User: The target is the regulatory protein SoxS from Alphaproteobacteria, possibly just one domain of it.

Target sequence: MMSRFTATLFLLLAFAGSAKAAELIMYEQAGCAWCKRFNAEIAPAWPKTEQGKRAPLRRVDIHEPVPEDLANIAIERFTPTFVLVEEGKEIARLRGYPGDEFFWHLIDDMLAKLDQ

Starting minibinder, 64 residues: MKYDLEKMSEEELIEAFKEMVKELSEKGAKSMIEMYEYFKKNEPGNFKEDVKVILEMIQQYLNQ

The predicted pose of the binder on its target:
Amino acid sequence: MMSRFTATLFLLLAFAGSAKAAELIMYEQAGCAWCKRFNAEIAPAWPKTEQGKRAPLRRVDIHEPVPEDLANIAIERFTPTFVLVEEGKEIARLRGYPGDEFFWHLIDDMLAKLDQ
Amino acid sequence: MKYDLEKMSEEELIEAFKEMVKELSEKGAKSMIEMYEYFKKNEPGNFKEDVKVILEMIQQYLNQ
């Protein structure tokens, strides 16, 4: 009896956490040194964090055709650039990877806008 | 800080960078200086635009 209610509660909490369909779009390209730094310092942990579960990382190569569902997002040629998107709408962006300390601070402020 | 980055010369942007890094923590300043020096060495033909991006990041952080 206890295990059935416990399992149900965990499933409901998991669904509540995914109610907002947001993505963190990373505009990137080959040979981008600060993209490599992000990939080493942040990317391995991102899917394991509350931030990453809330806005899964999606990579877009700036030299490839723009995905149709991102056609309304302003084009960015500077890499890396991070754009928080919810339901096809840009919420905020960060041009550049400023190192891990600044990145976590700035990304938390961007994600807080989803609750507004 | 009220910098209109699009209207500033490269020299003005460099001076703004020197002033704005003083407002950062030791670790934050080190990170921004590392990026500044990297672009200066490796992207000299685009350095003015690179400094604008650096200043945008700093302004975004300080205006939180």

Where does the binder sit?

Reply: Its second and third helices cover a patch that includes target W34, F78, P98 and F102, bordered by charged R37, R95 and D100. All structures and binding effects here are computed predictions rather than measurements. Each mutant is compared with the parent sequence, meaning the best design so far.

User: What's the binding outcome of V53->W in the binder?

Reply: A large predicted reduction. Valine in helix 3 rests against target F78 and R95, whereas the mutant cannot be placed reliably. Tryptophan is probably too bulky for that space.

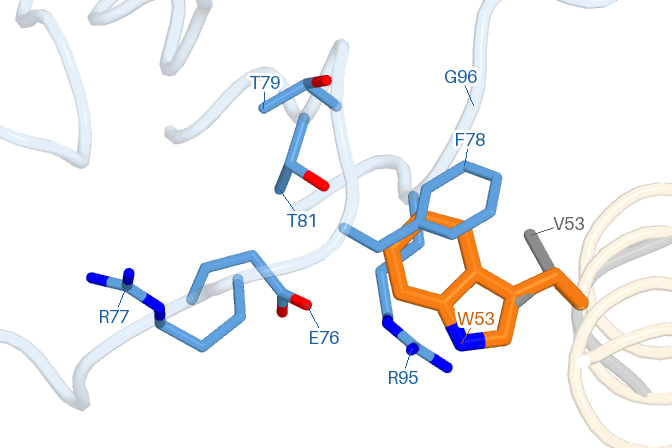
V53->W is overlaid on the parent's pose near target F78 and R95, with the old side chain gray, the new one orange and target residues blue. Here and below, any dashes link polar atoms that lie close in one sampled model; the text follows the consensus of the predictions, so the two can differ.

User: Predict the direction in which G28->R, M32->F and L55->V together shift affinity.

Reply: Downward; predicted affinity drops sharply. In the parent, G28 grazes target E101 and F102, M32 lies against target P98 and F102, and L55 makes no lasting contact. The mutant's placement is uncertain, and no single mutation can be blamed.

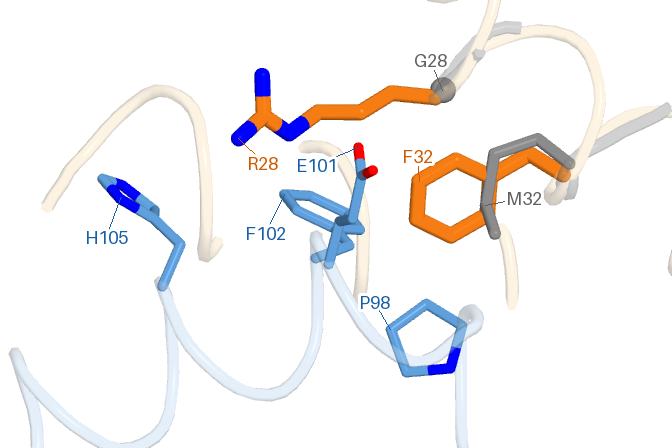
G28->R and M32->F are shown with target P98, E101 and F102.

User: Does the E34->Y mutant hold on to the target more tightly?

Reply: Seemingly not; its modelled grip loosens. Tyrosine keeps this helix 2 position against target W34 but gives up glutamate's salt bridge to target R37. That loss may outweigh a new bridge from binder K27 to target E101.

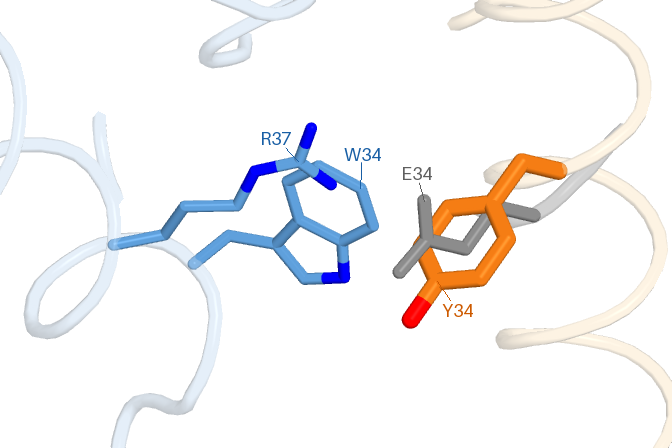
E34->Y appears beside target W34 and R37.

User: What's the binding outcome of G28->L?

Reply: A large predicted reduction. The helix 2 glycine only brushes target E101 and F102, and leucine yields no dependable arrangement. The contacts don't explain why.

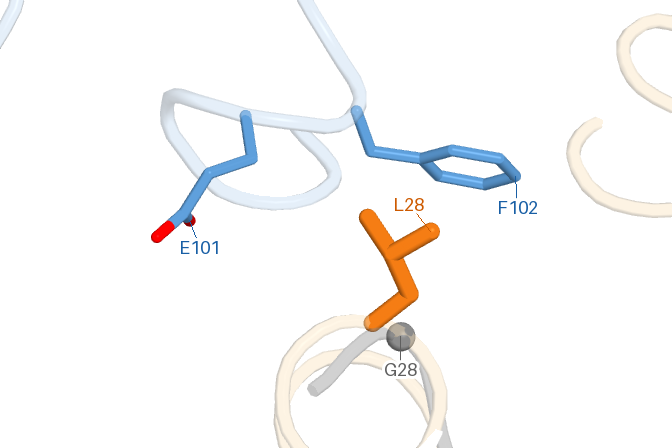
G28->L is drawn with target E101 and F102.

User: Which way does Y38->L shift affinity?

Reply: Steeply downward, by prediction. Tyrosine in helix 2 covers target A33 and W34, and with leucine the binding mode becomes unclear. A shorter, branched side chain probably cannot replace the flat ring.

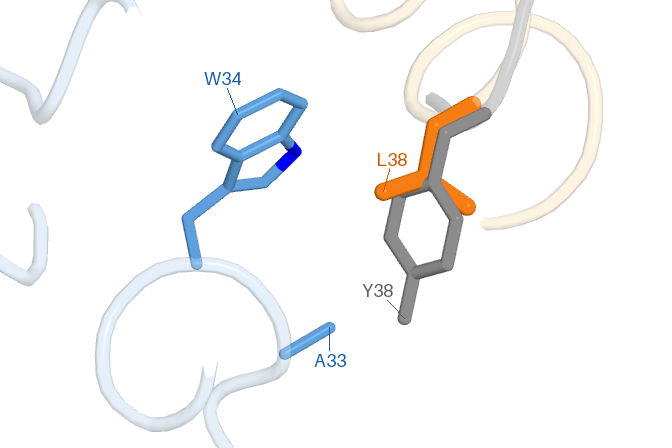
Y38->L is shown beside target A33 and W34.

User: Does the F39->L mutant hold on more tightly?

Reply: Seemingly not; its predicted grip loosens. Phenylalanine in helix 2 touches both target W34 and F78, while the mutant has no trustworthy placement. Those aromatic neighbours may prefer another ring.

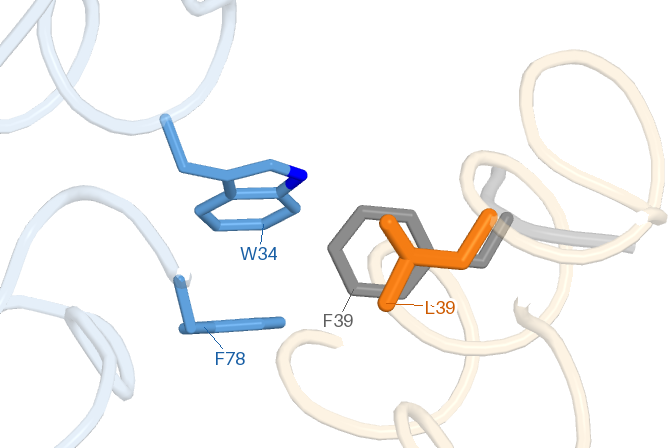
F39->L appears with target W34 and F78.

User: What's the binding outcome of M57->Y?

Reply: A predicted reduction, so the starting design remains the parent sequence. Methionine in helix 3 lies along target L94, R95, G96 and P98. The mutant doesn't dock convincingly, perhaps because a rigid ring fits this stretch poorly.

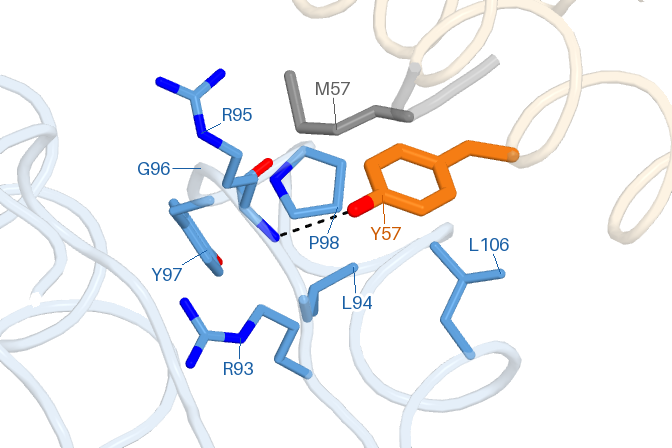
M57->Y is drawn near target L94, R95, G96 and P98.

User: Predict how S31->D shifts affinity.

Reply: Upward; affinity is expected to rise. This helix 2 position trades serine's hydrogen bond to the target P98 backbone for a salt bridge with target R37. The charge pair apparently outweighs both the like charge of nearby target D100 and binder F39's lost contact with target W34. D31 joins the parent sequence.

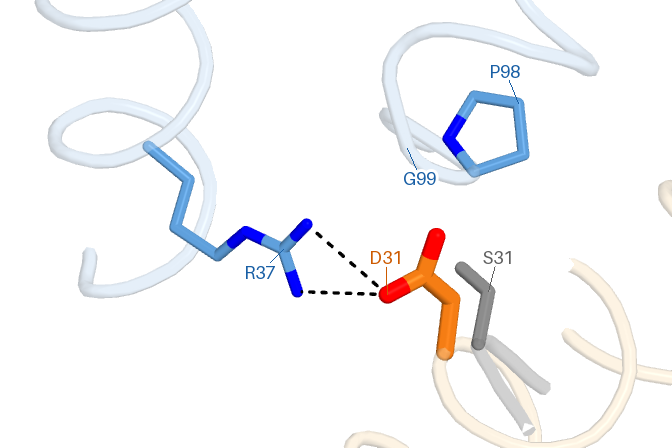
S31->D is shown with target R37, P98 and G99.

User: Does the mutant with M57->L and Q60->R hold on more tightly?

Reply: Seemingly yes, by prediction, and both are carried forward. Leucine keeps target G96 and P98 and touches L94 in place of R95. Arginine, also in helix 3, retains glutamine's hydrogen bond to the target R93 backbone but leaves target L106. Binder Q64 gains a hydrogen bond to target D109. Either mutation could be responsible.

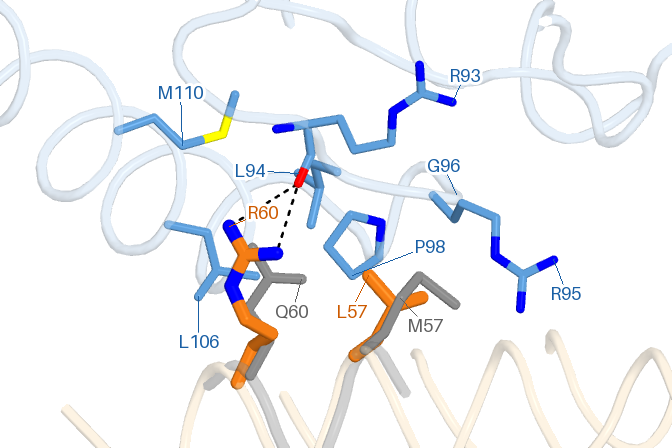
M57->L and Q60->R appear with target R93, L94, G96, P98 and L106.

User: What's the binding outcome of D31->G?

Reply: A predicted reduction. Glycine has no side chain to pair with target R37, and binder K27 also loses its bridge to target D100. This suggests that aspartate's charge matters.

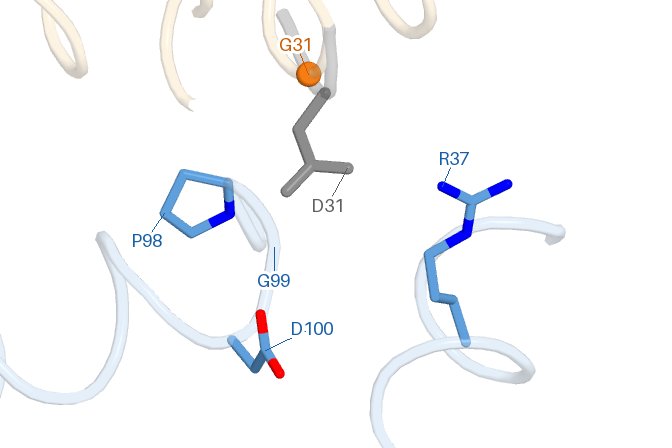
D31->G is drawn near target R37 and D100.

User: Which way do D31->S and M32->Q together shift affinity?

Reply: Downward; predicted affinity falls a long way. Both new side chains hydrogen-bond to the target P98 backbone, but the bridge to target R37 and methionine's packing against P98 disappear. The hydrogen bonds seem a poor exchange, although each mutation's share is unknown.

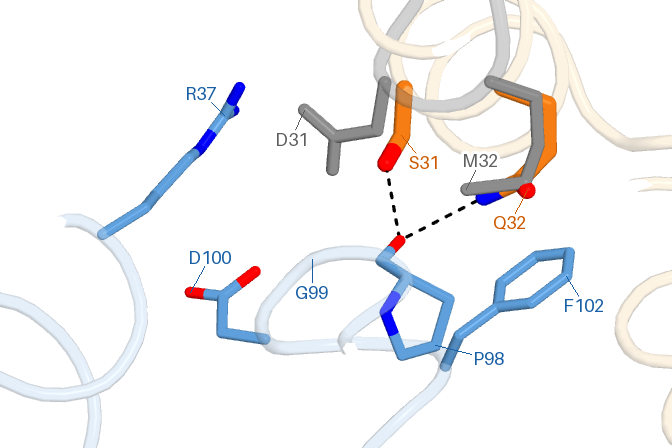
D31->S and M32->Q are shown with target R37, P98 and F102.

User: Does the D50->W mutant hold on more tightly?

Reply: Seemingly not; its computed grip loosens. Aspartate in helix 3 only skims target F78, whereas tryptophan settles against it, and binder E49 gains a bridge to target R95. These added contacts don't explain the decline, but losing a negative charge might.

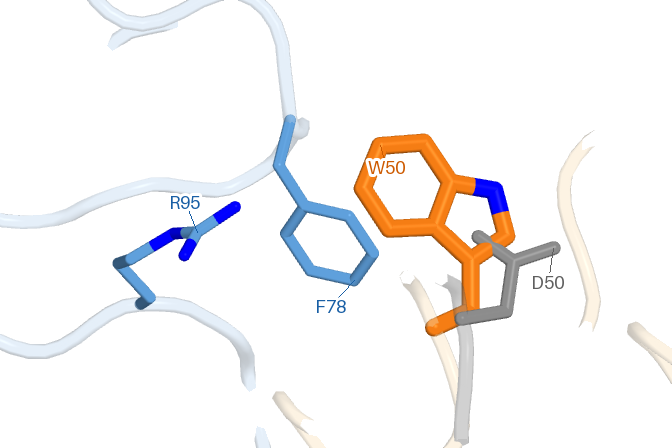
D50->W appears beside target F78 and R95.

User: What's the binding outcome of G28->F?

Reply: A predicted improvement, and F28 enters the parent sequence. Where glycine hardly reaches the target, the ring lies against P98 and F102, while binder L24 and M32 lose contact with F102. A flat aromatic face may suit these target rings better than branched leucine does, though leucine's result comes from an earlier parent.

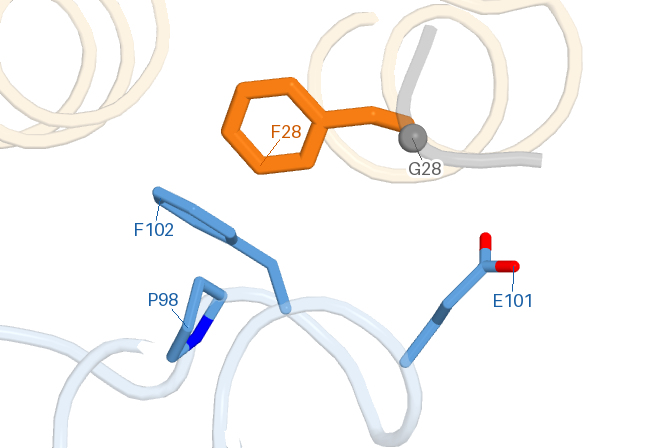
G28->F is drawn with target P98, E101 and F102.

User: Predict how F28->Y with L57->H shifts affinity.

Reply: Downward; a large drop is expected. Tyrosine keeps target F102 but exchanges P98 for E101. Histidine keeps target G96 and P98, adds L94 and hydrogen-bonds to the R95 backbone, while binder R60 loses its bond to target R93. Burying polar groups may be costly, but neither mutation is isolated.

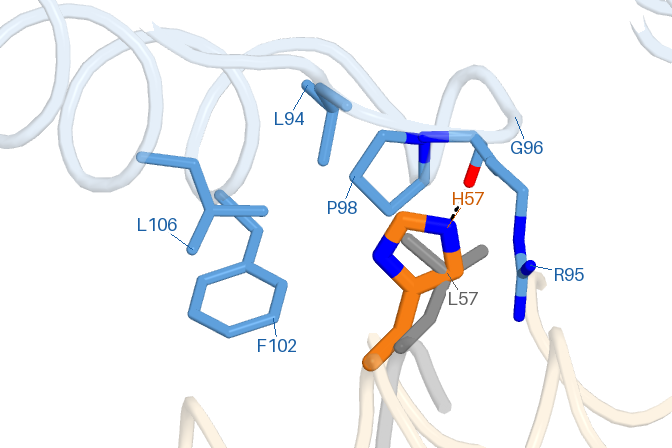
L57->H is shown with target L94, R95, G96 and P98.

User: Does the mutant with Y38->H and V53->I hold on more tightly?

Reply: Seemingly not; its predicted grip loosens. Histidine still meets target A33, and isoleucine still meets target F78 and R95. The unchanged partners leave both the cause and the responsible mutation unclear.

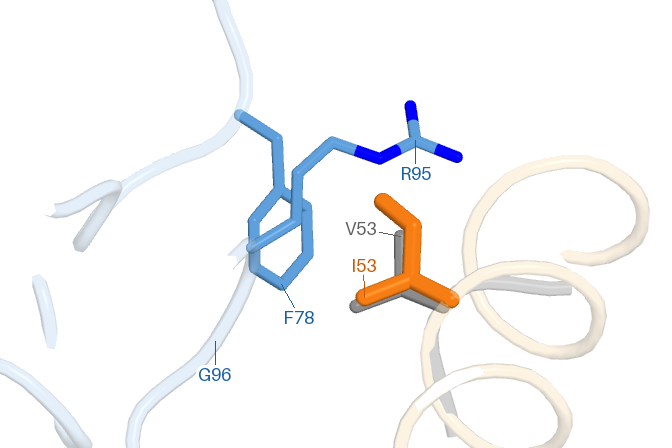
V53->I appears near target F78, R95 and G96.

User: What's the binding outcome of K7->S, K22->P and F39->Y together?

Reply: A predicted improvement, and all three are carried forward. Binder positions 7, in a loop, and 22, in helix 1, stay off the interface. Tyrosine keeps phenylalanine's contact with target F78, adds W34 and hydrogen-bonds to the T79 backbone. Binder Y38 gains backbone hydrogen bonds to target G31 and A33, though binder E34 loses its bridge to target R37. The new hydroxyl is a plausible contributor, but no mutant tests it alone.

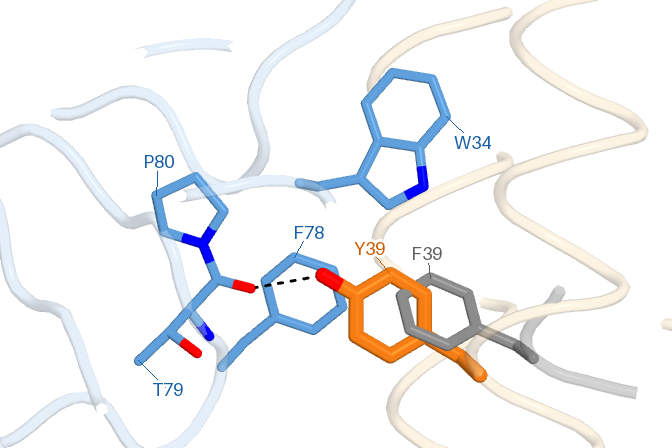
F39->Y is drawn with target W34, F78 and T79.

User: Which way does D50->H shift affinity?

Reply: Downward, by prediction. In this parent, aspartate forms a salt bridge with target R77 and touches F78; histidine keeps only the latter. Binder Y38's backbone hydrogen bonds also vanish. As with tryptophan, a ring seems no substitute for the acid.

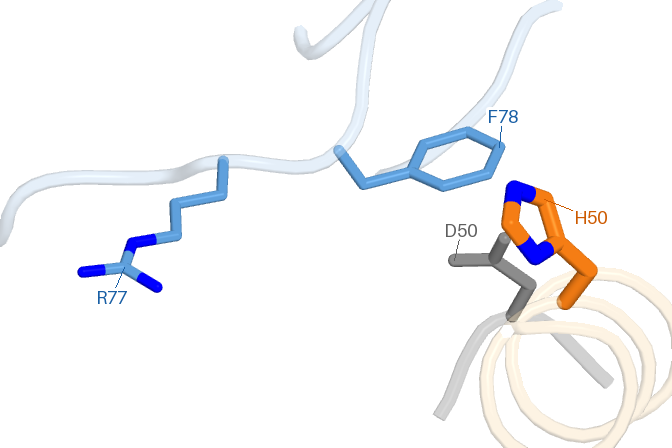
D50->H is shown beside target R77 and F78.

User: Does the mutant with D31->K and R60->M hold on more tightly?

Reply: Seemingly not; its modelled grip loosens. Lysine touches target F102 instead of W34 and R37, while methionine touches target L94 instead of F102 and L106. Binder Y38 again loses its hydrogen bonds. Reversing the charge near target R37 is a likely cost, though R60->M may contribute.

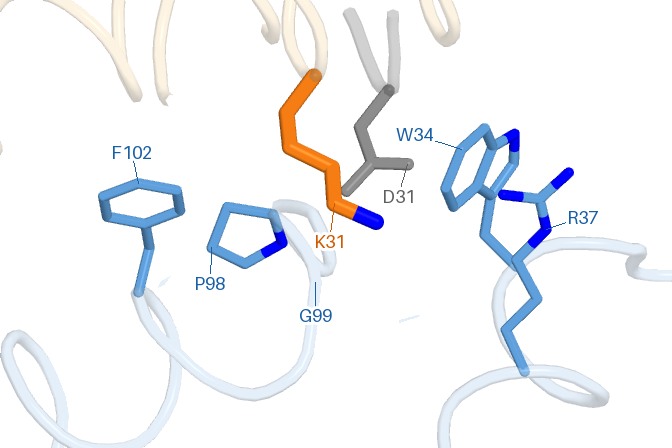
D31->K appears with target W34, R37 and F102.

User: Which design is best overall?

Reply: The one combining K7->S, K22->P, G28->F, S31->D, F39->Y, M57->L and Q60->R. It is predicted to bind far better than the start, with a confidently modelled interface.

Final sequence: MKYDLESMSEEELIEAFKEMVPELSEKFAKDMIEMYEYYKKNEPGNFKEDVKVILELIQRYLNQ

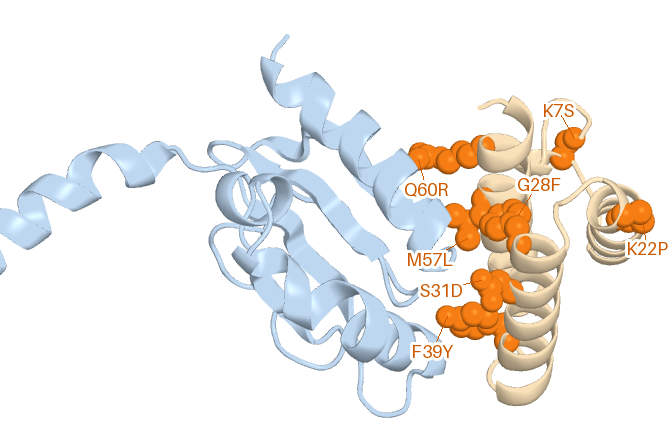
The whole final complex shows the target in pale blue and the binder in pale orange, with side chains that differ from the start as orange spheres.

User: What does this target want from a binder?

Reply: The predictions favor an aromatic and hydrophobic face with acidic edges. On binder helix 2, that means F28 against target P98 and F102, M32 against P98, and M35, Y38 and Y39 around target W34, with the tyrosines also bonding to target backbone. On helix 3, they favor modest aliphatic side chains: V53 against target F78 and R95, and L57 over target G96 and P98. Binder R60 and Y61 also cover target F102. The gains with Y39, L57 and R60 come only from combined mutations.

At the edges, the predictions favor aspartates at binder 31 and 50, facing target R37 and R77. Binder K27 and E56 pair with target D100 and R95, though neither is varied.

They disfavor removing the acids at binder 31, 34 or 50, large rings at 53 or 57, and leucine at 28, 38 or 39. Polar replacements at 32 and 57 also look risky, even when they add hydrogen bonds.